Scientist: The target is a VapC family toxin from a type II toxin-antitoxin system of Synechocystis: MKLLFDTHIILWYLEGNTNLNRNLIPVIKNPQNKLHASMASLWEVSIKVGLGKLLLDRPFCELKENLKENDFKIIDITFSDTLCNESLPLHHRDPFDRILISQAISRSMTLVSQDSKFKQYPVKILEL

The starting nanobody, numbered sequentially along its chain, is: EVQLVESGGGLVQAGGSLRLSCVASGITIGNNLLAWYRQPPGNERDWVATIGKHVTNYADSVKGRFTVSRDNAKNTLYLQMNSLEPEDTATYYCWDSDNQIWGQGTLVTVSS

Folding the sequences together gives this model.
């Protein structure tokens, strides 16, 4: 499966946080799954760290290599993603959530999140 | 009253084709973010295809076999299903994400 992870899931996995649903571990470790992180998620993290609203176990400058070591591919925001975002229904106001949903839709990815608000969109959400 | 009504389901042999229709009333589907879902017997509803203003995408299990389209003049969403397989057996639902409205579903049965 092509999996796109939300920001919280990425950080919880990398840090071994117990808030992560343990059933995600075998999914993430399955070599048939292609793991993706959005640059938009990295941007969101950089903002929250800079504001002092998020504390990371490792410095932010290590995040790219940490993702690579865990087999996550970082995807950029394309113009096609922004076109999808422009017409996305206004169920969410958070721009990071909106672009993440748009990328999952425009690229046919399965969204990995524990937040039920993404069910308002026609995107496949990983069921555990 | 606002509703979506699916039709075109039925019994078909493996390898066959069906075309599903979803007619909207009380709303205009326009460029809305629309989708097809299916619920196999005894299973949860699963995403099949999405069509929006600038996007058309499919689940991996149907890619190359199914085509989603719409006709705004008829206020209708379509799903063309080719090369049907027994695992495509399900109740198919259309969904308008903009208005958060589900259709009632149409049953597709694919026999081997």
């Amino acid at each position: 499966m092509k999996l796109l992870f939300d920001t919280h899931i990425i950080l919880w996995y990398l840090e071994g946080n117990t808030n992560l649903n343990r059933n995600l571990i075998p999914v993430i470790k399955n070599p048939q799954n292609k793991l993706h992180a959005s640059m938009a998620s990295l941007w969101e993290v950089s903002i929250k760290v800079g504001l002092g609203k998020l504390l990371l176990d490792r410095p932010f400058c290590e995040l790219k290599e940490n993702l690579k070591e865990n087999d996550f591919k970082i995807i950029d925001i394309t113009f096609s993603d922004t076109l999808c975002n422009e017409s996305l229904p206004l169920h969410h106001r958070d721009p990071f959530d909106r672009i993440l949903i748009s990328q999952a839709i425009s690229r046919s990815m399965t969204l990995v999140s524990q937040d039920s608000k993404f069910k308002q969109y026609p995107v496949k959400i990983l069921e555990l | 009253e606002v509703q979506l009504v699916e039709s075109g389901g039925g019994l078909v042999q493996a390898g066959g084709s069906l075309r599903l229709s979803c007619v909207a009333s009380g709303i205009t589907i326009g460029n809305n973010l629309l989708a097809w879902y299916r619920q196999p017997p005894g299973n949860e509803r699963d995403w099949v295809a999405t069509i929006g203003k600038h996007v058309t995408n499919y689940a991996d299990s149907v890619k190359g076999r199914f085509t989603v389209s719409r006709d705004n003049a008829k206020n209708t969403l379509y799903l063309q299903m080719n090369s049907l397989e027994p695992e495509d057996t399900a109740t198919y639902y259309c969904w308008d994400s903009d208005n958060q409205i589900w259709g009632q579903g149409t049953l597709v049965t694919v026999s081997s």

Colleague: Every structure and binding effect we discuss is predicted by computation, not measured.

Scientist: What happens with N57->W in CDR2, plus D98->N and Q100->L in CDR3?

Colleague: The variant comes out ahead in the prediction and becomes the baseline. N57 hydrogen-bonds to target S108 and the backbone of I105 and S106, whereas W57 lies against C84, I105 and S106. N98 keeps the contact with target P89, and L100 stays against target H91 and Q120 without glutamine's hydrogen bonds. Extra nonpolar contact may help, but no swap can be credited individually.

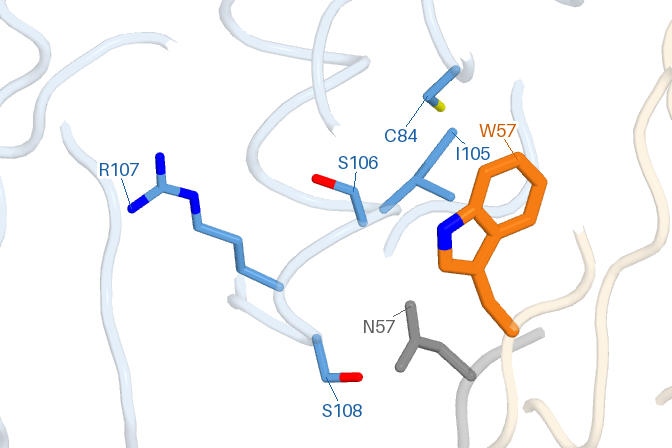
N57->W near target C84 and I105 to S108, with the old side chain gray, the new one orange and target residues blue. In every panel, a dashed line is a polar contact in that particular model; the discussion ignores those that don't recur across predictions.

Scientist: How about L33->V in CDR1, with K53->R and Y58->F in CDR2?

Colleague: The calculation strongly disfavors it. V33 still meets target P89 and P122 but trades L88 for S87. R53 keeps the salt bridge to target E86 and loses the backbone hydrogen bond to S87. Either ring at 58 only grazes target S108. New salt bridges elsewhere don't rescue the variant.

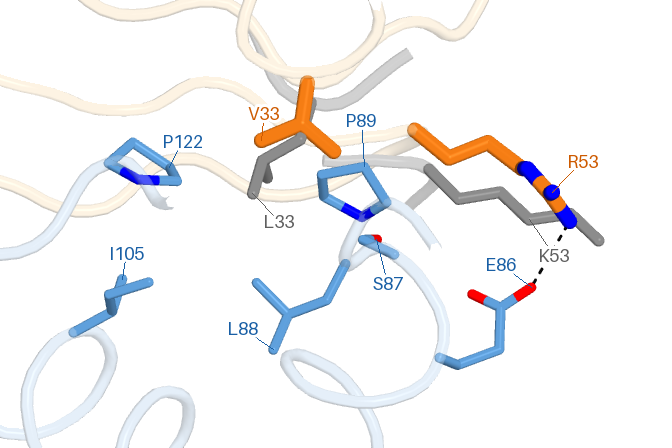
L33->V and K53->R with target E86 to P89, I105 and P122.

Scientist: And G52->Y in CDR2?

Colleague: It comes out far behind in the prediction. G52 just brushes target S87, and with tyrosine the nanobody cannot be placed reliably. There may be no room for a ring, or the loop may need glycine's flexibility.

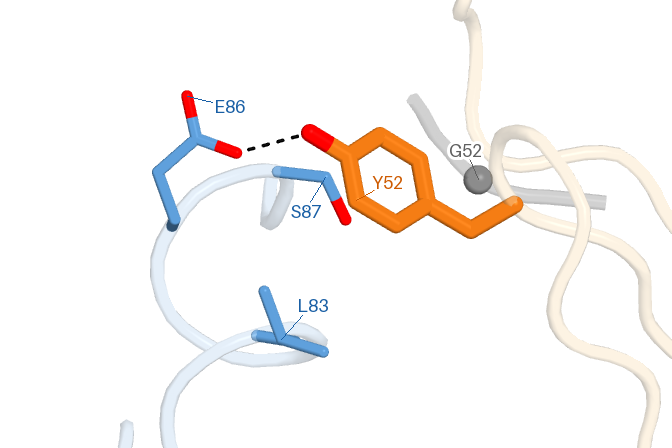
G52->Y beside target L83, E86 and S87.

Scientist: What does K53->R do alone?

Colleague: Predicted affinity is essentially unchanged, so lysine stays. Arginine preserves both the salt bridge to target E86 and the backbone hydrogen bond to S87. That suggests the earlier loss involves L33->V, Y58->F or the combination.

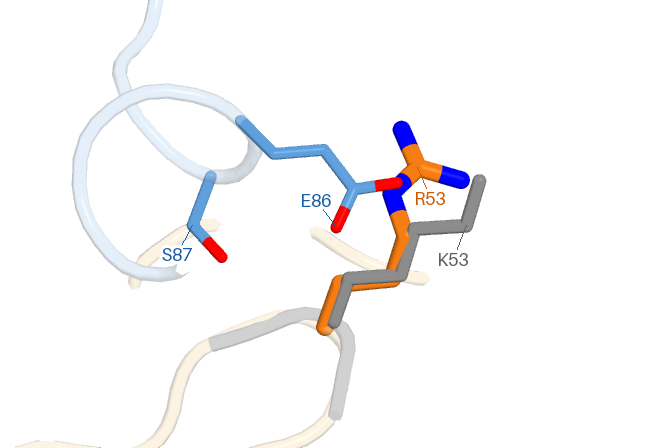
K53->R beside target E86 and S87.

Scientist: What about L100->F?

Colleague: That is expected to reduce affinity sharply. Leucine rests against target H91 and Q120, while phenylalanine yields no dependable complex. Both are hydrophobic, so size or shape probably matters here.

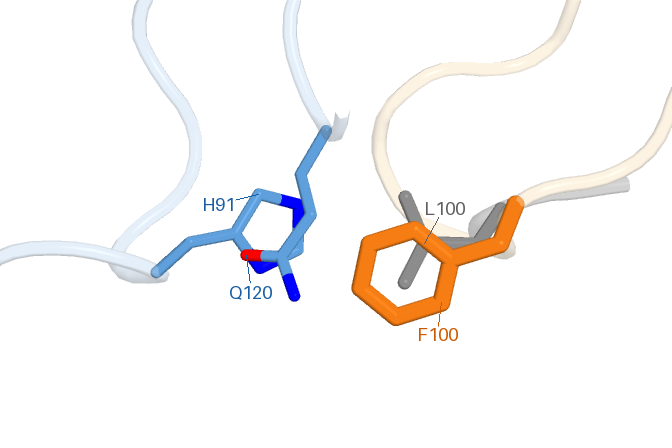
L100->F with target H91 and Q120.

Scientist: Suppose we combine V55->L in CDR2 with W95->F and N98->F in CDR3?

Colleague: The calculation disfavors that. Position 55 still touches target L83, and F98 reaches target L88 as well as P89. F95 keeps target Q120 and P122 but loses Y121, and binder K53 and S97 lose hydrogen bonds. The smaller ring at 95 may cover its site less well, though the swaps aren't separated.

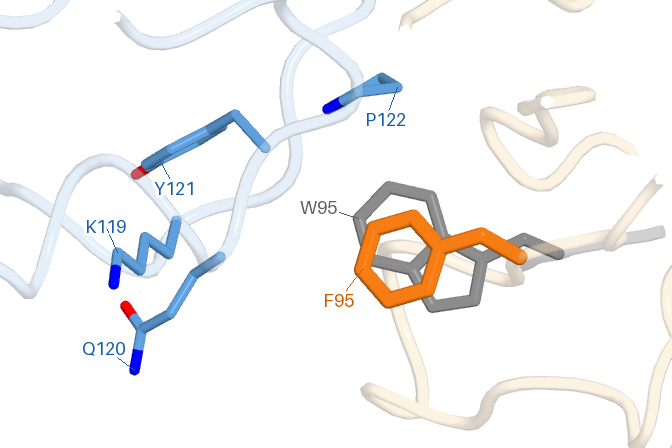
W95->F against target K119 to P122.

Scientist: And V55->I, W57->N and L100->K?

Colleague: Together they fall far behind in the prediction. Position 55 shifts from target L83 to S106. N57 replaces tryptophan's packing with its original hydrogen bonds, and K100 touches target H91 and hydrogen-bonds to Q120. Meanwhile binder L33 loses target L88, and binder W95 loses target Y121. The added polar contacts apparently don't make up for what is lost.

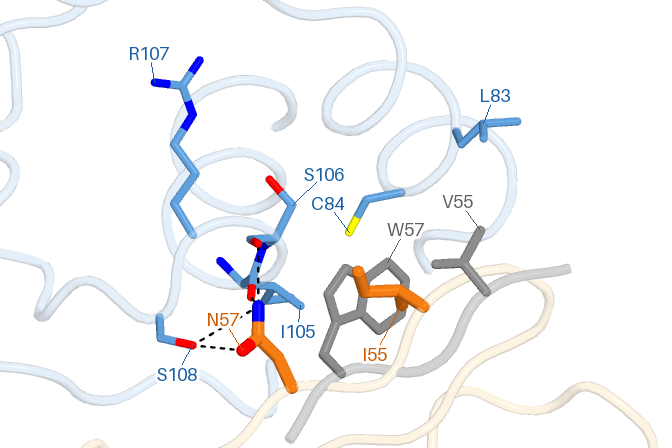
W57->N and V55->I with target L83, C84 and I105 to S108.

Scientist: How do L33->F, Y58->V and, in CDR3, S97->T fare?

Colleague: They are heavily disfavored by the calculation, with no trustworthy arrangement to inspect. In the baseline, L33 nestles against target L88, P89 and P122, while S97 hydrogen-bonds to target H91 and Q120. Added bulk could crowd that region, but losing the ring at 58 could also matter.

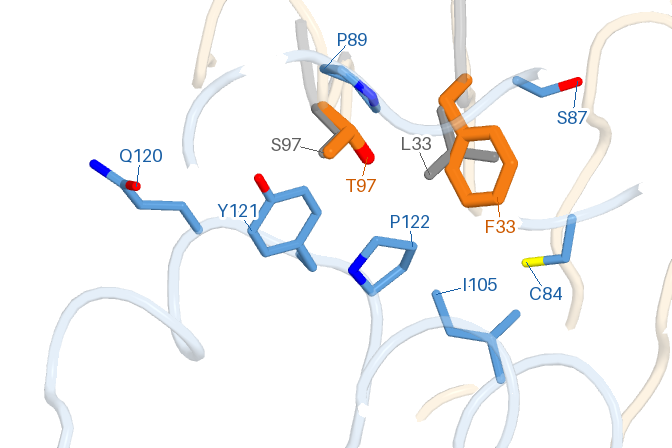
L33->F and S97->T near target S87, P89, I105 and Q120 to P122.

Scientist: What of L33->R, Y58->S and L100->N?

Colleague: Expected affinity drops steeply, and the binding geometry is uncertain. The leucines facing target P89 and H91 become charged and polar, respectively. Burying such groups can be costly, although no new contacts are available to confirm that.

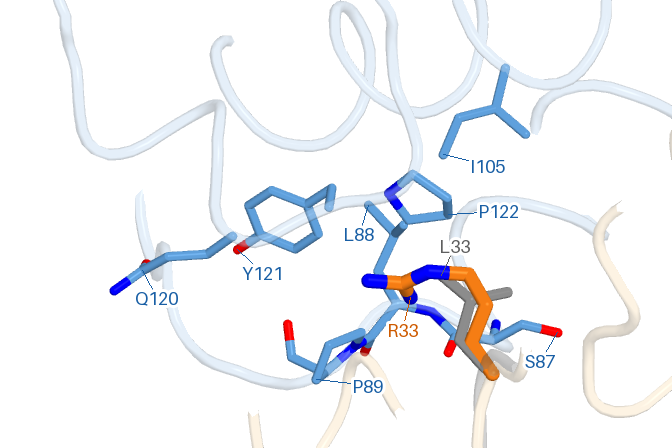
L33->R, overlaid on the baseline pose, near target S87 to P89, I105 and P122.

Scientist: Then L33->I, V55->A and S97->R?

Colleague: The prediction puts them far behind and gives no reliable placement. Alanine might lose valine's contact with target L83, isoleucine branches differently beside target P89, and arginine may be too long for serine's place near target H91.

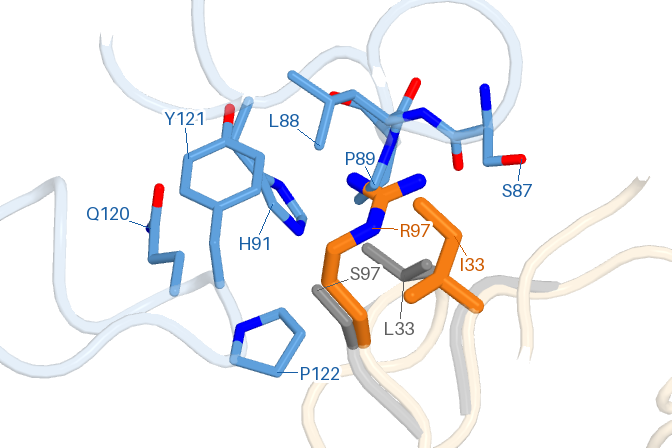
S97->R and L33->I, overlaid on the baseline pose, near target P89, H91 and Q120 to P122.

Scientist: What if L33->I comes with W57->N and L100->N?

Colleague: That is also strongly disfavored by the calculation, and the complex is unresolved. It reshapes the side chain against target P89 and P122 while removing nonpolar surface facing target I105 and H91. Isoleucine never appears alone, so its share is unknown.

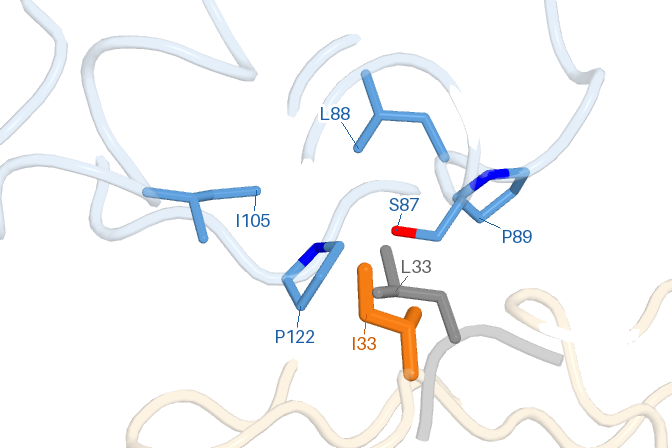
L33->I among target S87 to P89, I105 and P122.

Scientist: How about T50->V and G52->R in CDR2, with L100->I?

Colleague: They are expected to reduce affinity greatly. T50 touches target P122 in the baseline, but the variant's contacts can't be read with confidence. As with tyrosine, a large residue replaces G52 near target S87, which fits a need for glycine without proving it.

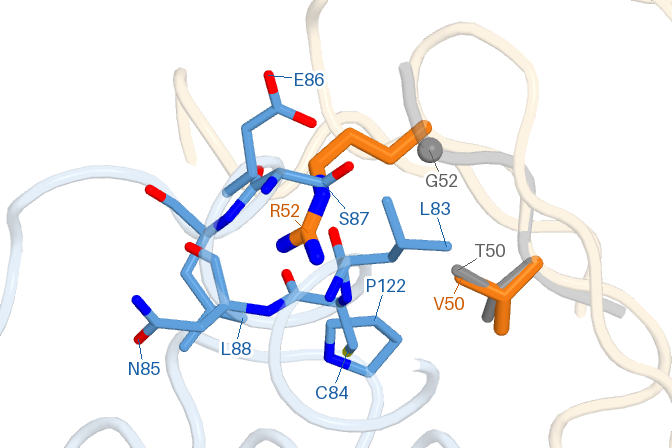
G52->R and T50->V, overlaid on the baseline pose, with target L83 to L88 and P122.

Scientist: And K53->H by itself?

Colleague: It comes out about level in the prediction, and the baseline keeps lysine. Histidine replaces the salt bridge to target E86 with a hydrogen bond, leans on E86 and S87, and retains the backbone bond to S87. A full positive charge seems unnecessary here.

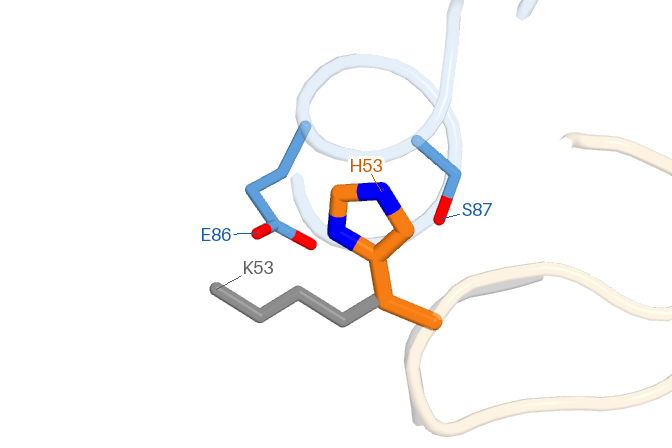
K53->H beside target E86 and S87.

Scientist: What about L33->Q, K53->P and H54->Y?

Colleague: The calculation disfavors them by a wide margin and settles on no clear binding mode. Glutamine brings an amide to a largely nonpolar patch, while proline cannot form a salt bridge with target E86 and constrains CDR2. Either might hurt, as might enlarging H54, which only skims target E86.

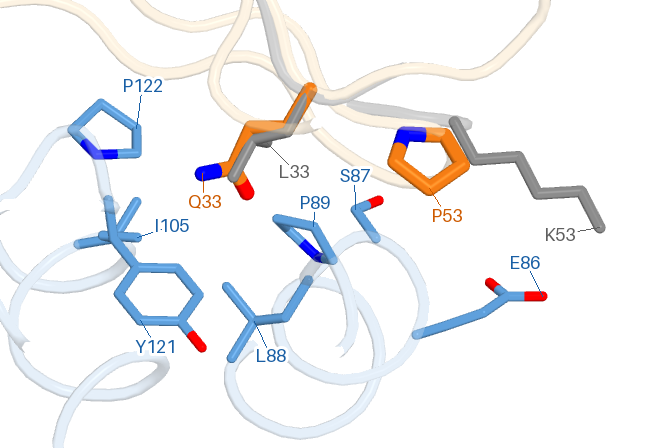
L33->Q and K53->P, overlaid on the baseline pose, near target E86 to P89 and P122.

Scientist: What does W57->S do?

Colleague: It is expected to enhance affinity, and it becomes the baseline. Serine gives up tryptophan's packing against target C84, I105 and S106, instead hydrogen-bonding to the I105 backbone and touching S108. In the framework, D46 regains a salt bridge to target K124, and W47 gains a hydrogen bond to the target's P122 backbone, though some other contacts go. A small residue may let the nanobody seat differently. Evidently the large ring isn't required.

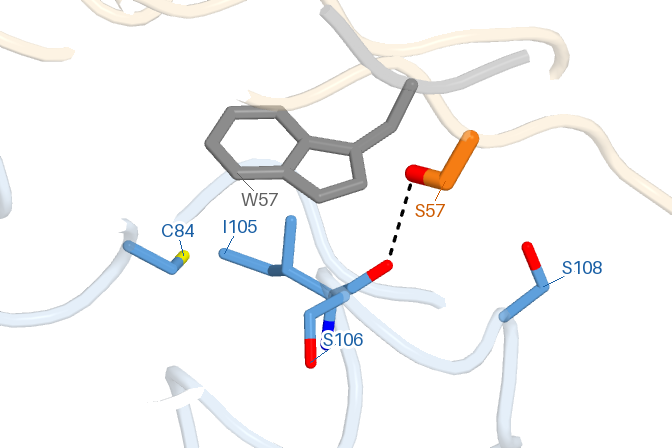
W57->S with target C84, I105, S106 and S108.

Scientist: And N32->L and L33->M in CDR1, with S97->P?

Colleague: This variant is favored by the calculation and carried forward. L33 touches target P89 and P122 at this stage, while M33 also reaches S87, L88 and I105, perhaps because it is flexible and unbranched. P97 keeps the backbone hydrogen bond to target H91 and the contact with P122, and adds P89. Neither residue at 32 makes a lasting target contact. Fuller packing is a plausible explanation, but the credit belongs to the set.

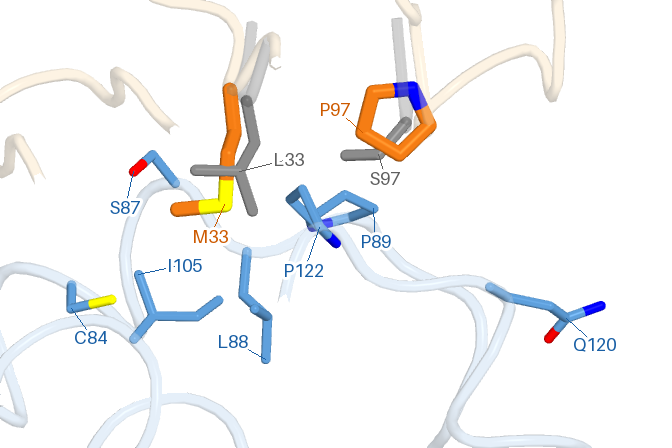
L33->M and S97->P near target S87 to P89, I105 and P122.

Scientist: Which design is best overall?

Colleague: That last one, which comes out far ahead of the start in the prediction and has a confidently modelled interface. It carries N32->L, L33->M, N57->S, S97->P, D98->N and Q100->L: EVQLVESGGGLVQAGGSLRLSCVASGITIGNLMLAWYRQPPGNERDWVATIGKHVTSYADSVKGRFTVSRDNAKNTLYLQMNSLEPEDTATYYCWDPNNLIWGQGTLVTVSS

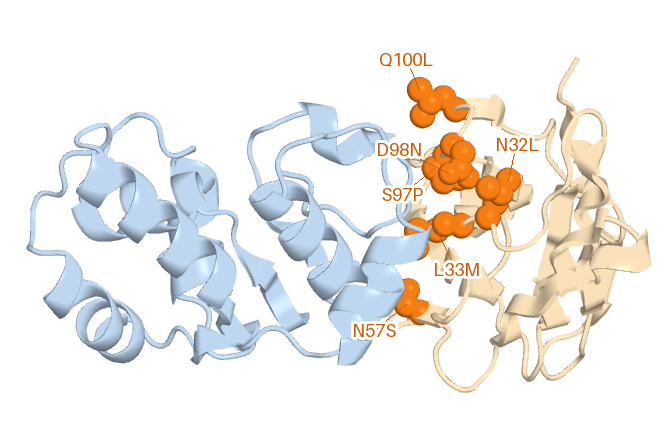
The whole final complex, with the target pale blue, the binder pale orange and side chains that differ from the start as orange spheres.

Scientist: So what does this target want from a binder?

Colleague: The predictions favor closely fitted nonpolar side chains around target P89 and P122: methionine at binder position 33, tryptophan at 95 and proline at 97, with leucine at 100 against target H91 and Q120. Much of that evidence comes from combined swaps.

Polar contacts surround this patch. Serine at 57 bonds to the target backbone and is preferred over tryptophan, while lysine, arginine or histidine at 53 can each engage target E86. Binder W47 and T50 hold the target's P122 backbone, and D46 pairs with target K124.

The predictions argue against bulk at G52 and phenylalanine at 100 and, less certainly, against polar, aromatic or beta-branched residues at 33 and polar ones at 100.